A protein surface that mixes strand backbone, nonpolar side chains and charged groups poses an awkward chemical problem. A binder must cover the nonpolar atoms while finding new partners for the polar ones it strips of water. The target here was such a surface, on an Immunity protein 63 domain-containing protein from Actinomycetes, and the binder was a 64-residue miniprotein. All structures and binding outcomes came from computation, with nothing measured.

Target sequence: MAATEKTVLQVAWQMCDVARSLDLFDASVTPELLVDEGAVTTTGLWLRVGEERSDPRHPVLTDLGFSPNVSVMFELARSSEHSDQQDEMIRLASRLLERVAGDAVLHFQFEVIWLLRRSGEMSLNERDDLWTPHRLAAVSRPYRRTTHVFSDE

Starting binder: MREFDITEEELERRFHNVNDFWRFLRSEGFSEKEARRLLRRYFRDRFFSIFIPDPRSREERKKQ

This is the structural model for those sequences.
């Protein structure tokens, strides 16, 4: 197994453990399924873990200074109230990042950075409509309220 | 911006997620700005990602 495939699967194991601990995955969801097709939580949030190839033009590399290798992907359900699934996503992301060390970015569709962890420091976007008091309470580690952006150039 | 048209059904069949669609658009020559606009058009503000680097240290990646 290539080193990249091994690291993707390792992250998928951690995500499965996190989601099970929150009662969001049933017993049928395996890390392999999460990598292959993705899986839906009990509330309808879709998750997948995959390889993220970093090329010289990748926005995370050019704008944030690190080379992504693994992506954890979330897709909100079409018929669901997005705020509830965003709350769920934040709980999942916060717990995952406690288990997976190093740099990380949570972003909306390559447009809005919600969370950046860089050199051991965590930054949460300054918009209160993104980081409500409820969502801030889900983040157990120290953080700063600082907005990072992708360049449009 | 170049015209790009695909049904939601075809989109879901050809692309498993926003990241796959993003890479496709970039490979087709769409700029970052154009690609983000197409993501919003077709994915309707529903998609998030966490990106992380290779979790192995530089030293671990070089081990024999």
């Amino acid at each position: 197994m290539a080193a990249t495939e091994k690291t993707v699967l390792q992250v998928a194991w951690q995500m499965c453990d996190v989601a099970r601990s929150l009662d969001l995955f049933d017993a049928s969801v395996t890390p392999e399924l999460l990598v292959d097709e993705g899986a839906v939580t009990t509330t309808g949030l879709w998750l997948r873990v995959g390889e993220e190839r970093s090329d010289p033009r990748h926005p995370v590399l050019t704008d944030l200074g690190f080379s992504p290798n693994v992506s954890v992907m979330f897709e909100l359900a079409r018929s669901s109230e997005h705020s509830d699934q965003q709350d769920e996503m934040i709980r999942l992301a916060s717990r995952l990042l406690e288990r997976v060390a190093g740099d990380a970015v949570l972003h909306f569709q390559f447009e809005v950075i919600w969370l950046l962890r860089r050199s051991g420091e965590m930054s949460l976007n300054e918009r209160d409509d993104l980081w409500t008091p409820h969502r801030l309470a889900a983040v157990s580690r120290p953080y700063r309220r600082t907005t990072h952006v992708f360049s449009d150039e | 911006m170049r015209e790009f048209d695909i049904t939601e059904e075809e989109l879901e069949r050809r692309f498993h997620n926003v990241n796959d669609f993003w890479r496709f658009l970039r490979s087709e020559g769409f700029s970052e700005k154009e690609a983000r606009r197409l993501l919003r058009r077709y994915f309707r503000d529903r998609f998030f990602s966490i990106f992380i680097p290779d979790p192995r240290s530089r030293e671990e990646r070089k081990k024999q």

In the starting model, binder residues 47–52 formed a strand whose backbone hydrogen-bonded to target strands on either side, while helices lay against the neighboring surface. Each variant was made from the working design, the best so far, and compared with it.

The binder was first changed by D45→L and F47→L, and what followed was impairment of predicted binding. Binder D45 had rested against target F108, and F47 against target E75 and Q109. The variant could not be placed reliably on the target, so neither leucine's contacts could be read, and it was set aside.

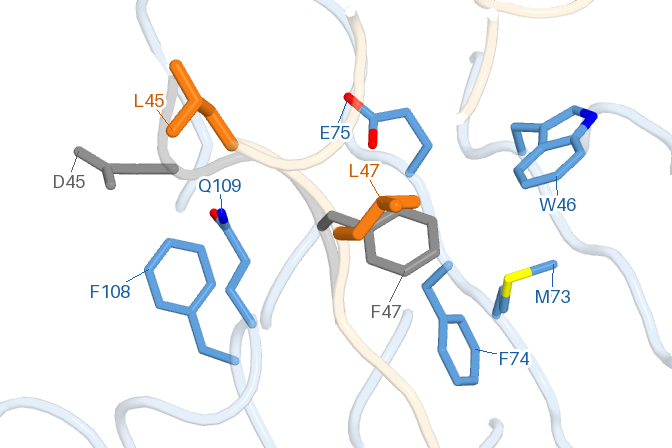
Mutations D45→L and F47→L near target E75, F108 and Q109, with old side chains gray, new ones orange and target residues blue. Only one of the repeated predictions is pictured each time, with dashes for its possible hydrogen bonds; a bond that most other predictions lack is treated as absent in the text.

The variant carrying R26→H and F43→I was predicted to bind worse. Binder R26 had no persistent partner, and F43 only grazed target Q109. With no dependable model of the new complex, these sparse contacts left the loss unexplained.

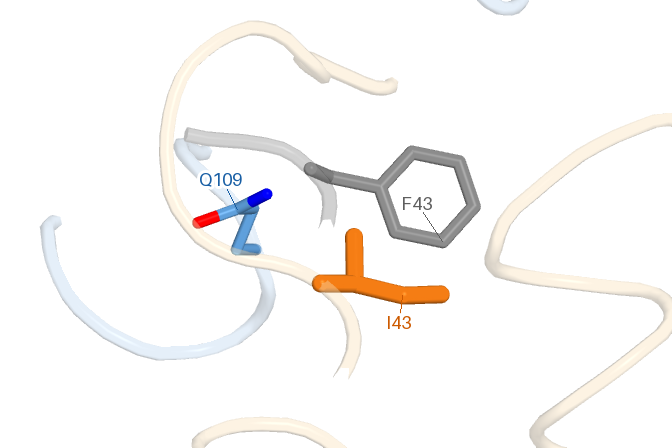
Mutation F43→I beside target Q109.

Following S49→T and I52→K, the complex showed greatly impaired predicted binding. Binder S49 had paired with the backbone of target H107, while I52 lay against target V11, V70 and A104. No trustworthy arrangement emerged. Putting a charge among those nonpolar groups was a plausible cost, although the two mutations were not separated.

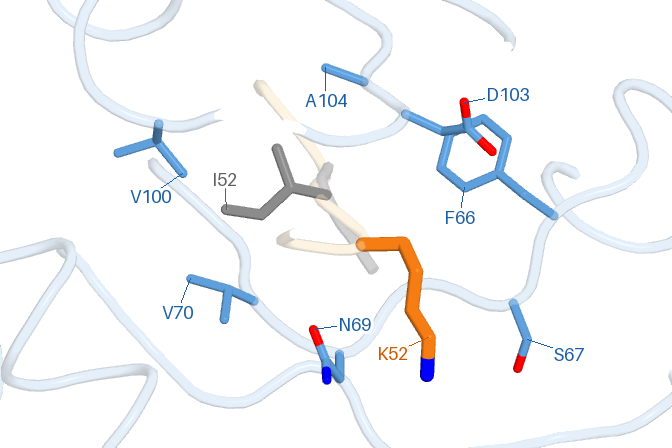
Mutation I52→K near target N69, V70, V100 and A104.

The binder was next changed by F48→Y and I52→F, with no net effect on predicted binding. The tyrosine kept the old ring's contacts with target F74, L76, M89, F108 and W114, and added a hydrogen bond to target Q86. The new F52 preserved the backbone pairing but traded target V11 and V70 for L96, L97 and V100 as packing partners. Both aromatic groups were apparently accommodated, but the working design stayed as it was.

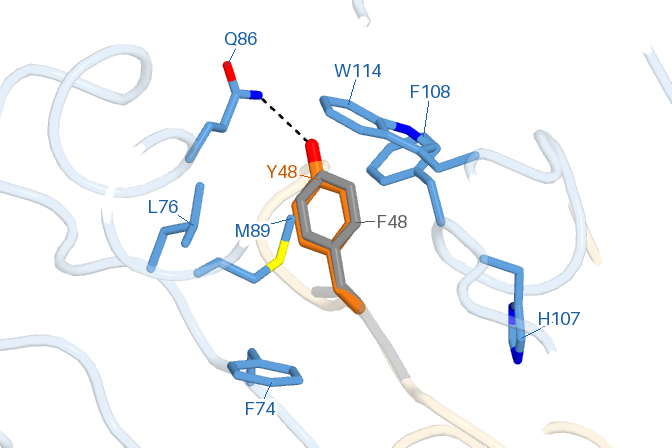
Mutation F48→Y among target F74, L76, Q86, M89, F108 and W114.

With F43→I and R56→K, the binder was expected to bind far worse. Binder R56 had only brushed target A3 and T7, and the variant's position was uncertain. Both variants containing I43 had now lost ground, perhaps because F43 supported the binder's own fold, but it was never mutated alone.

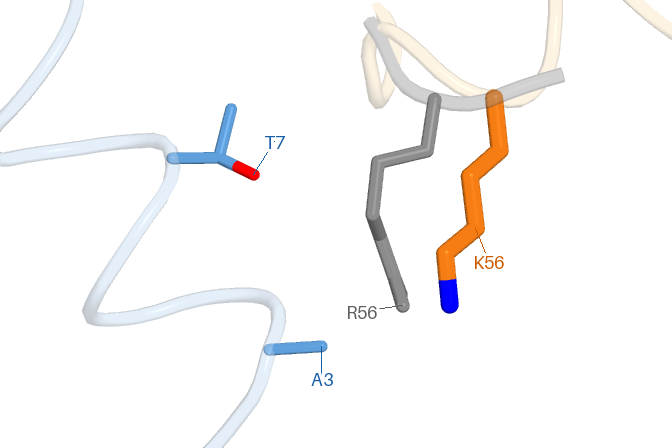
Mutation R56→K near target A3 and T7.

Following F47→R and S49→T, computed binding was impaired. The original side chains had lain against target E75 and Q109 at position 47 and target H107 at position 49. Arginine might in principle have paired with that glutamate, but the model was too uncertain to show any such bridge.

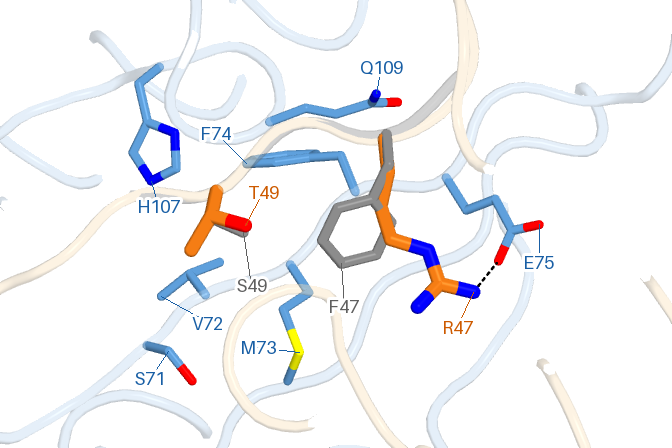
Mutations F47→R and S49→T near target S71, E75, H107 and Q109.

The mutations E12→N and P53→E brought no net change in predicted binding. Position 12 lost a marginal contact with target R78. Binder P53 had rested on target F66 and D103; glutamate, which unlike proline has a backbone NH, formed a backbone hydrogen bond with D103 and also bonded to the backbone of target S67. Its negative charge sat close to D103, however, possibly offsetting these gains. Neither mutation was kept.

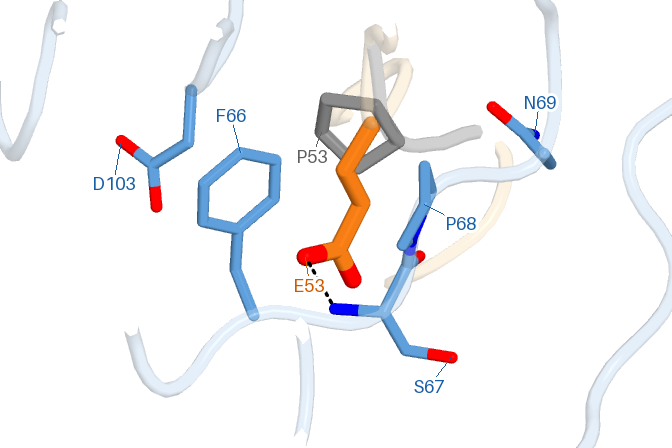
Mutation P53→E near target F66, S67 and D103.

The variant with N19→D and F48→I bound far worse in the prediction and had no well-defined position. Binder N19 had touched target F110, and F48 had occupied the nonpolar cluster around target M89 and W114. The shorter, branched isoleucine may have filled that space poorly, though the new charge at position 19 could also have contributed.

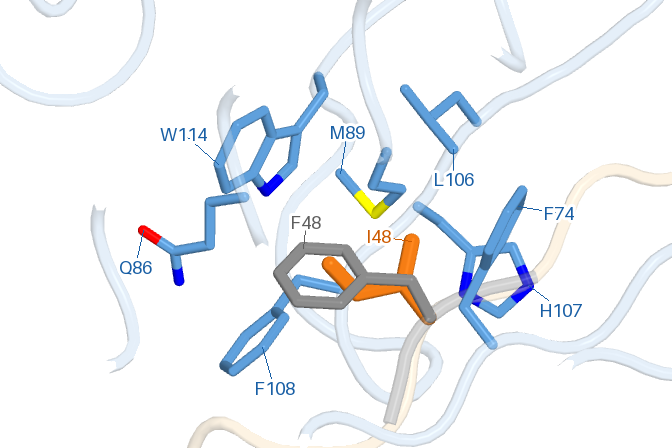
Mutation F48→I among target F74, M89, F108 and W114.

Following E32→V and S49→T, the complex showed greatly improved predicted binding. Binder E32 had been close to the like-charged target D63, whereas valine lay against target D152 and E153. Threonine retained the pairing with target H107 and also reached target S71. Removing a negative charge from acidic surroundings probably helped, and threonine's branched side chain generally suits a strand. Yet T49 had also appeared in two losing variants, so its share was unclear. This variant became the working design.

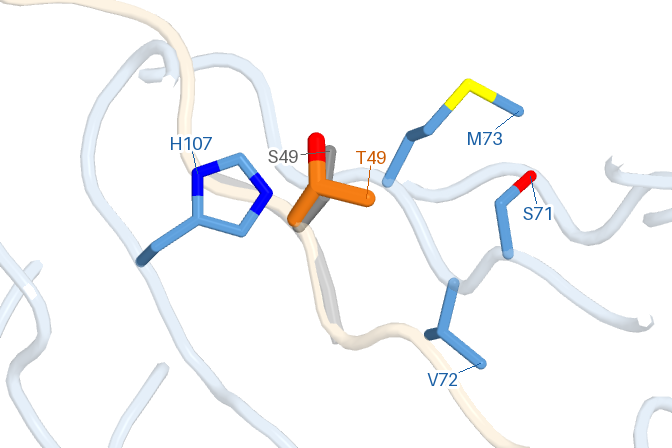
Mutation S49→T beside target S71 and H107.

The binder was then changed by R40→N and R44→H, and the predicted consequence was impairment. Binder R40 had touched target F108 and formed a salt bridge with target E111; asparagine offered only a hydrogen bond to target Q109. H44 lost the backbone hydrogen bond that R44 had made to Q109. Surrendering a complementary charge was a likely cost, and both arginines were retained.

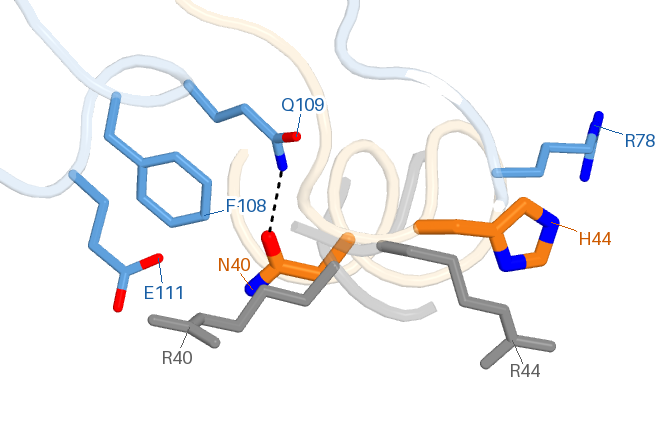
Mutations R40→N and R44→H near target R78, F108, Q109 and E111.

The variant carrying N19→S and F47→L was predicted to bind better. Serine exchanged the contact with target F110 for a hydrogen bond to target E52, while binder V18 took up the packing against F110 and binder R23 lost its salt bridge to E52. Leucine gave up contact with target E75 but held target Q109 through both side chain and backbone. A ring at position 47 was evidently dispensable here, which cast suspicion on D45→L in the first variant, although the background differed. Both mutations entered the working design.

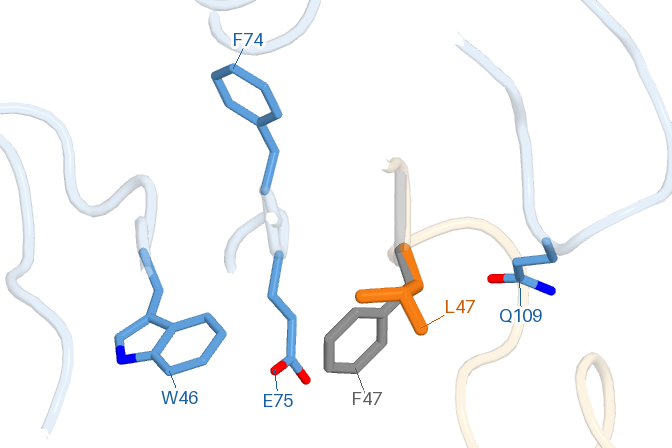
Mutation F47→L near target E75 and Q109.

Following V32→L and F48→Y, modelled binding was severely impaired. Leucine touched the same target residues as valine, and tyrosine again added a hydrogen bond to target Q86. Elsewhere, binder K33 lost contact with target D152, and binder R23 with target R53. Because Y48 had been tolerated earlier, the bulkier L32 was the likelier cause, but the contacts hardly explained so large a drop.

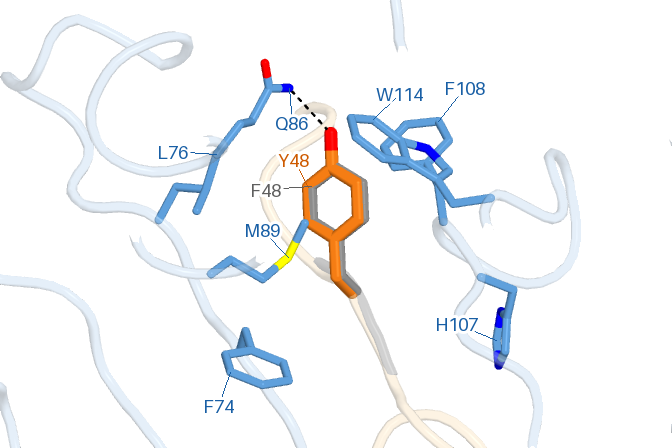
Mutation F48→Y near target L76, Q86, M89 and W114.

The binder was changed by E12→R and P53→G, and what followed was enhancement of predicted binding. Binder E12 had lacked a lasting partner, but arginine formed a salt bridge with target E75, despite lying near target R78. Glycine gave up proline's packing and made a backbone hydrogen bond with target D103, as glutamate had earlier, this time without bringing a like charge. Either mutation could have supplied the gain, and both were carried forward.

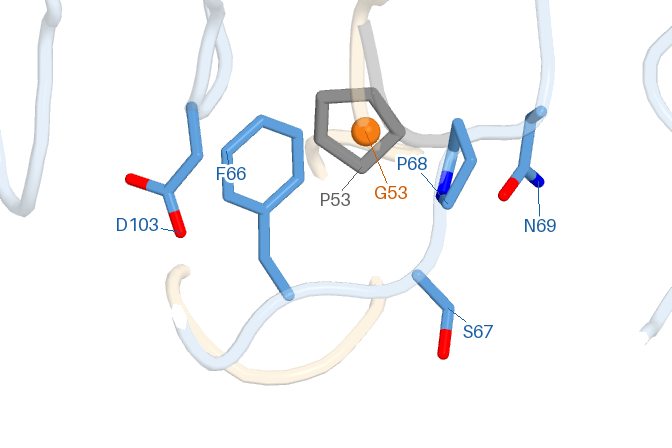
Mutation P53→G near target F66 and D103.

With L47→H and G53→N, the binder was expected to bind far worse. Histidine added a hydrogen bond to target E75, and asparagine touched target F66 and S67 while keeping the backbone bond to target D103. Meanwhile, binder H16 lost its hydrogen bonds to target R48. That loss, or the cost of removing water from the new polar groups, may have outweighed the added contacts.

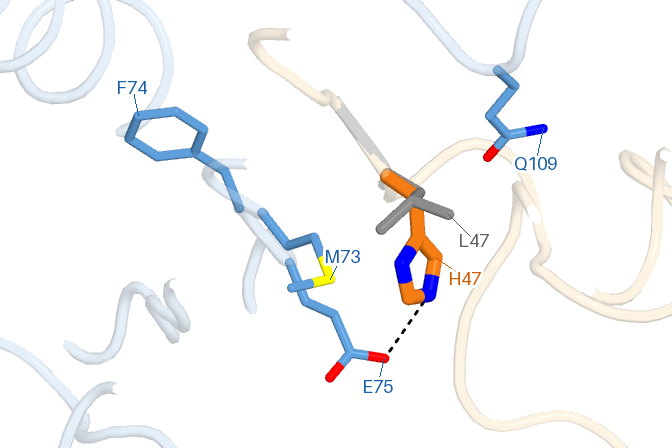
Mutation L47→H near target E75 and Q109.

Following D20→R and P55→Q, the complex showed impaired predicted binding. Binder D20 had only skimmed target R53, and arginine found no stable partner. Glutamine gained a hydrogen bond to target N69 but abandoned proline's packing against target A101 and G102. Losing that fit, along with proline's rigidity in a short helix, offered a possible explanation.

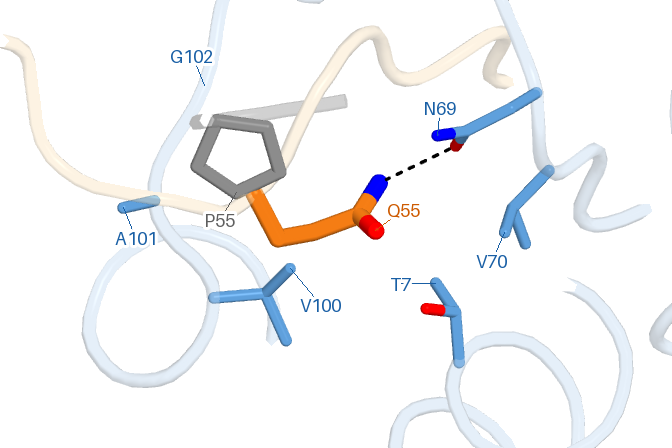
Mutation P55→Q near target N69, A101 and G102.

The mutations E8→A and R46→Y led to weaker computed binding. Alanine removed a salt bridge with target R78. Tyrosine kept the packing on target L76, R78 and H82, but lost arginine's salt bridge to target E75 and its side-chain hydrogen bond to the L76 backbone. Both mutations also relieved like-charge contacts, so the lost attractions appeared to matter more than the repulsions.

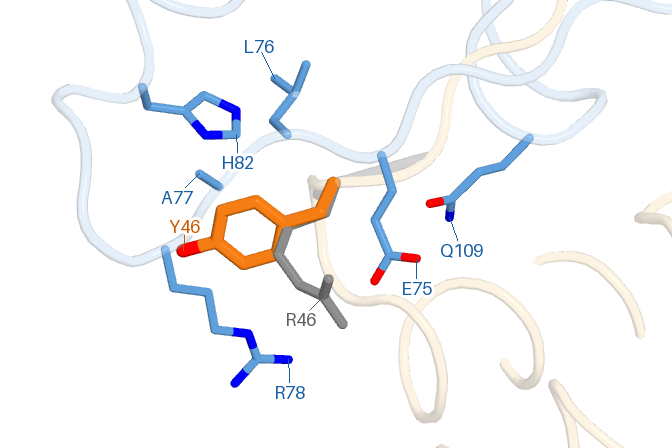
Mutation R46→Y near target E75, L76, R78 and H82.

The variant with F48→Y and G53→R was predicted to bind about the same. Tyrosine once more reached target Q86. Arginine kept the backbone bond to target D103 and spread across target F66, S67, P68 and N69, while binder S19 lost a hydrogen bond to target H58. Position 53 thus seemed able to accept a large side chain, but the extra contacts brought no net benefit, and neither mutation was adopted.

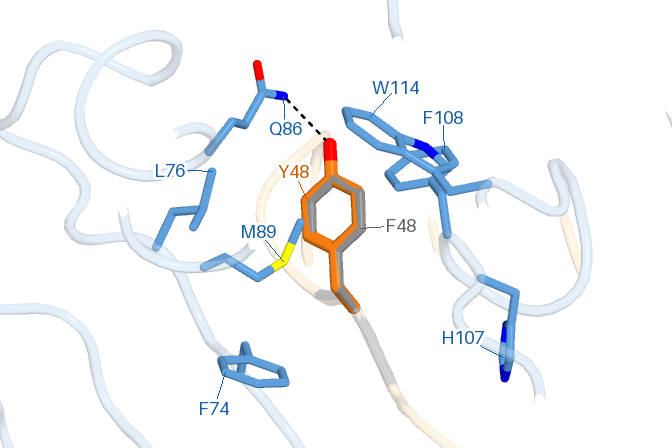
Mutation F48→Y near target Q86, M89, F108 and W114.

The best design overall therefore carried E12→R, N19→S, E32→V, F47→L, S49→T and P53→G. Its interface was modelled with confidence, and it was predicted to bind far better than the starting binder.

Final binder: MREFDITEEELRRRFHNVSDFWRFLRSEGFSVKEARRLLRRYFRDRLFTIFIGDPRSREERKKQ

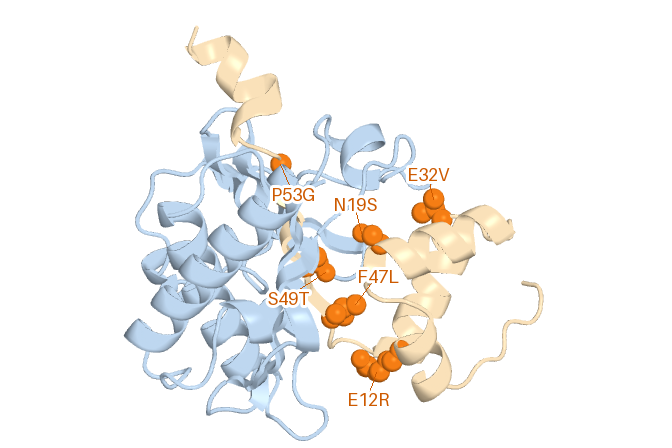
The final complex, with the target pale blue, the binder pale orange and side chains that differ from the start shown as orange spheres.

The predictions favored a binder built around strand residues 47–52, with their backbone paired to the target and their side chains largely nonpolar. Binder F48 lay against target L76, M89, F108 and W114, I50 against target F74, A93 and L106, and F51 against a broad patch including target V60, V105 and F110. Position 48 appeared to need an aromatic ring, though a hydroxyl brought no evident advantage, and position 52 suited a nonpolar group. The favored combinations also had leucine at 47, threonine at 49, a free backbone NH at 53 and proline at 55.

Around the strand, the predictions favored matched charges: binder R12 and R46 toward target E75, E8 toward target R78, R40 toward target E111, and R36 toward target D152. Small, uncharged side chains suited positions 19 and 32. Since mutations came in pairs, these preferences remained inferences, as did the things to avoid: acid or extra bulk at 32, lysine at 52, isoleucine at 43 or 48, arginine or histidine at 47, and the exchange of an established salt bridge or close nonpolar fit for a new hydrogen bond.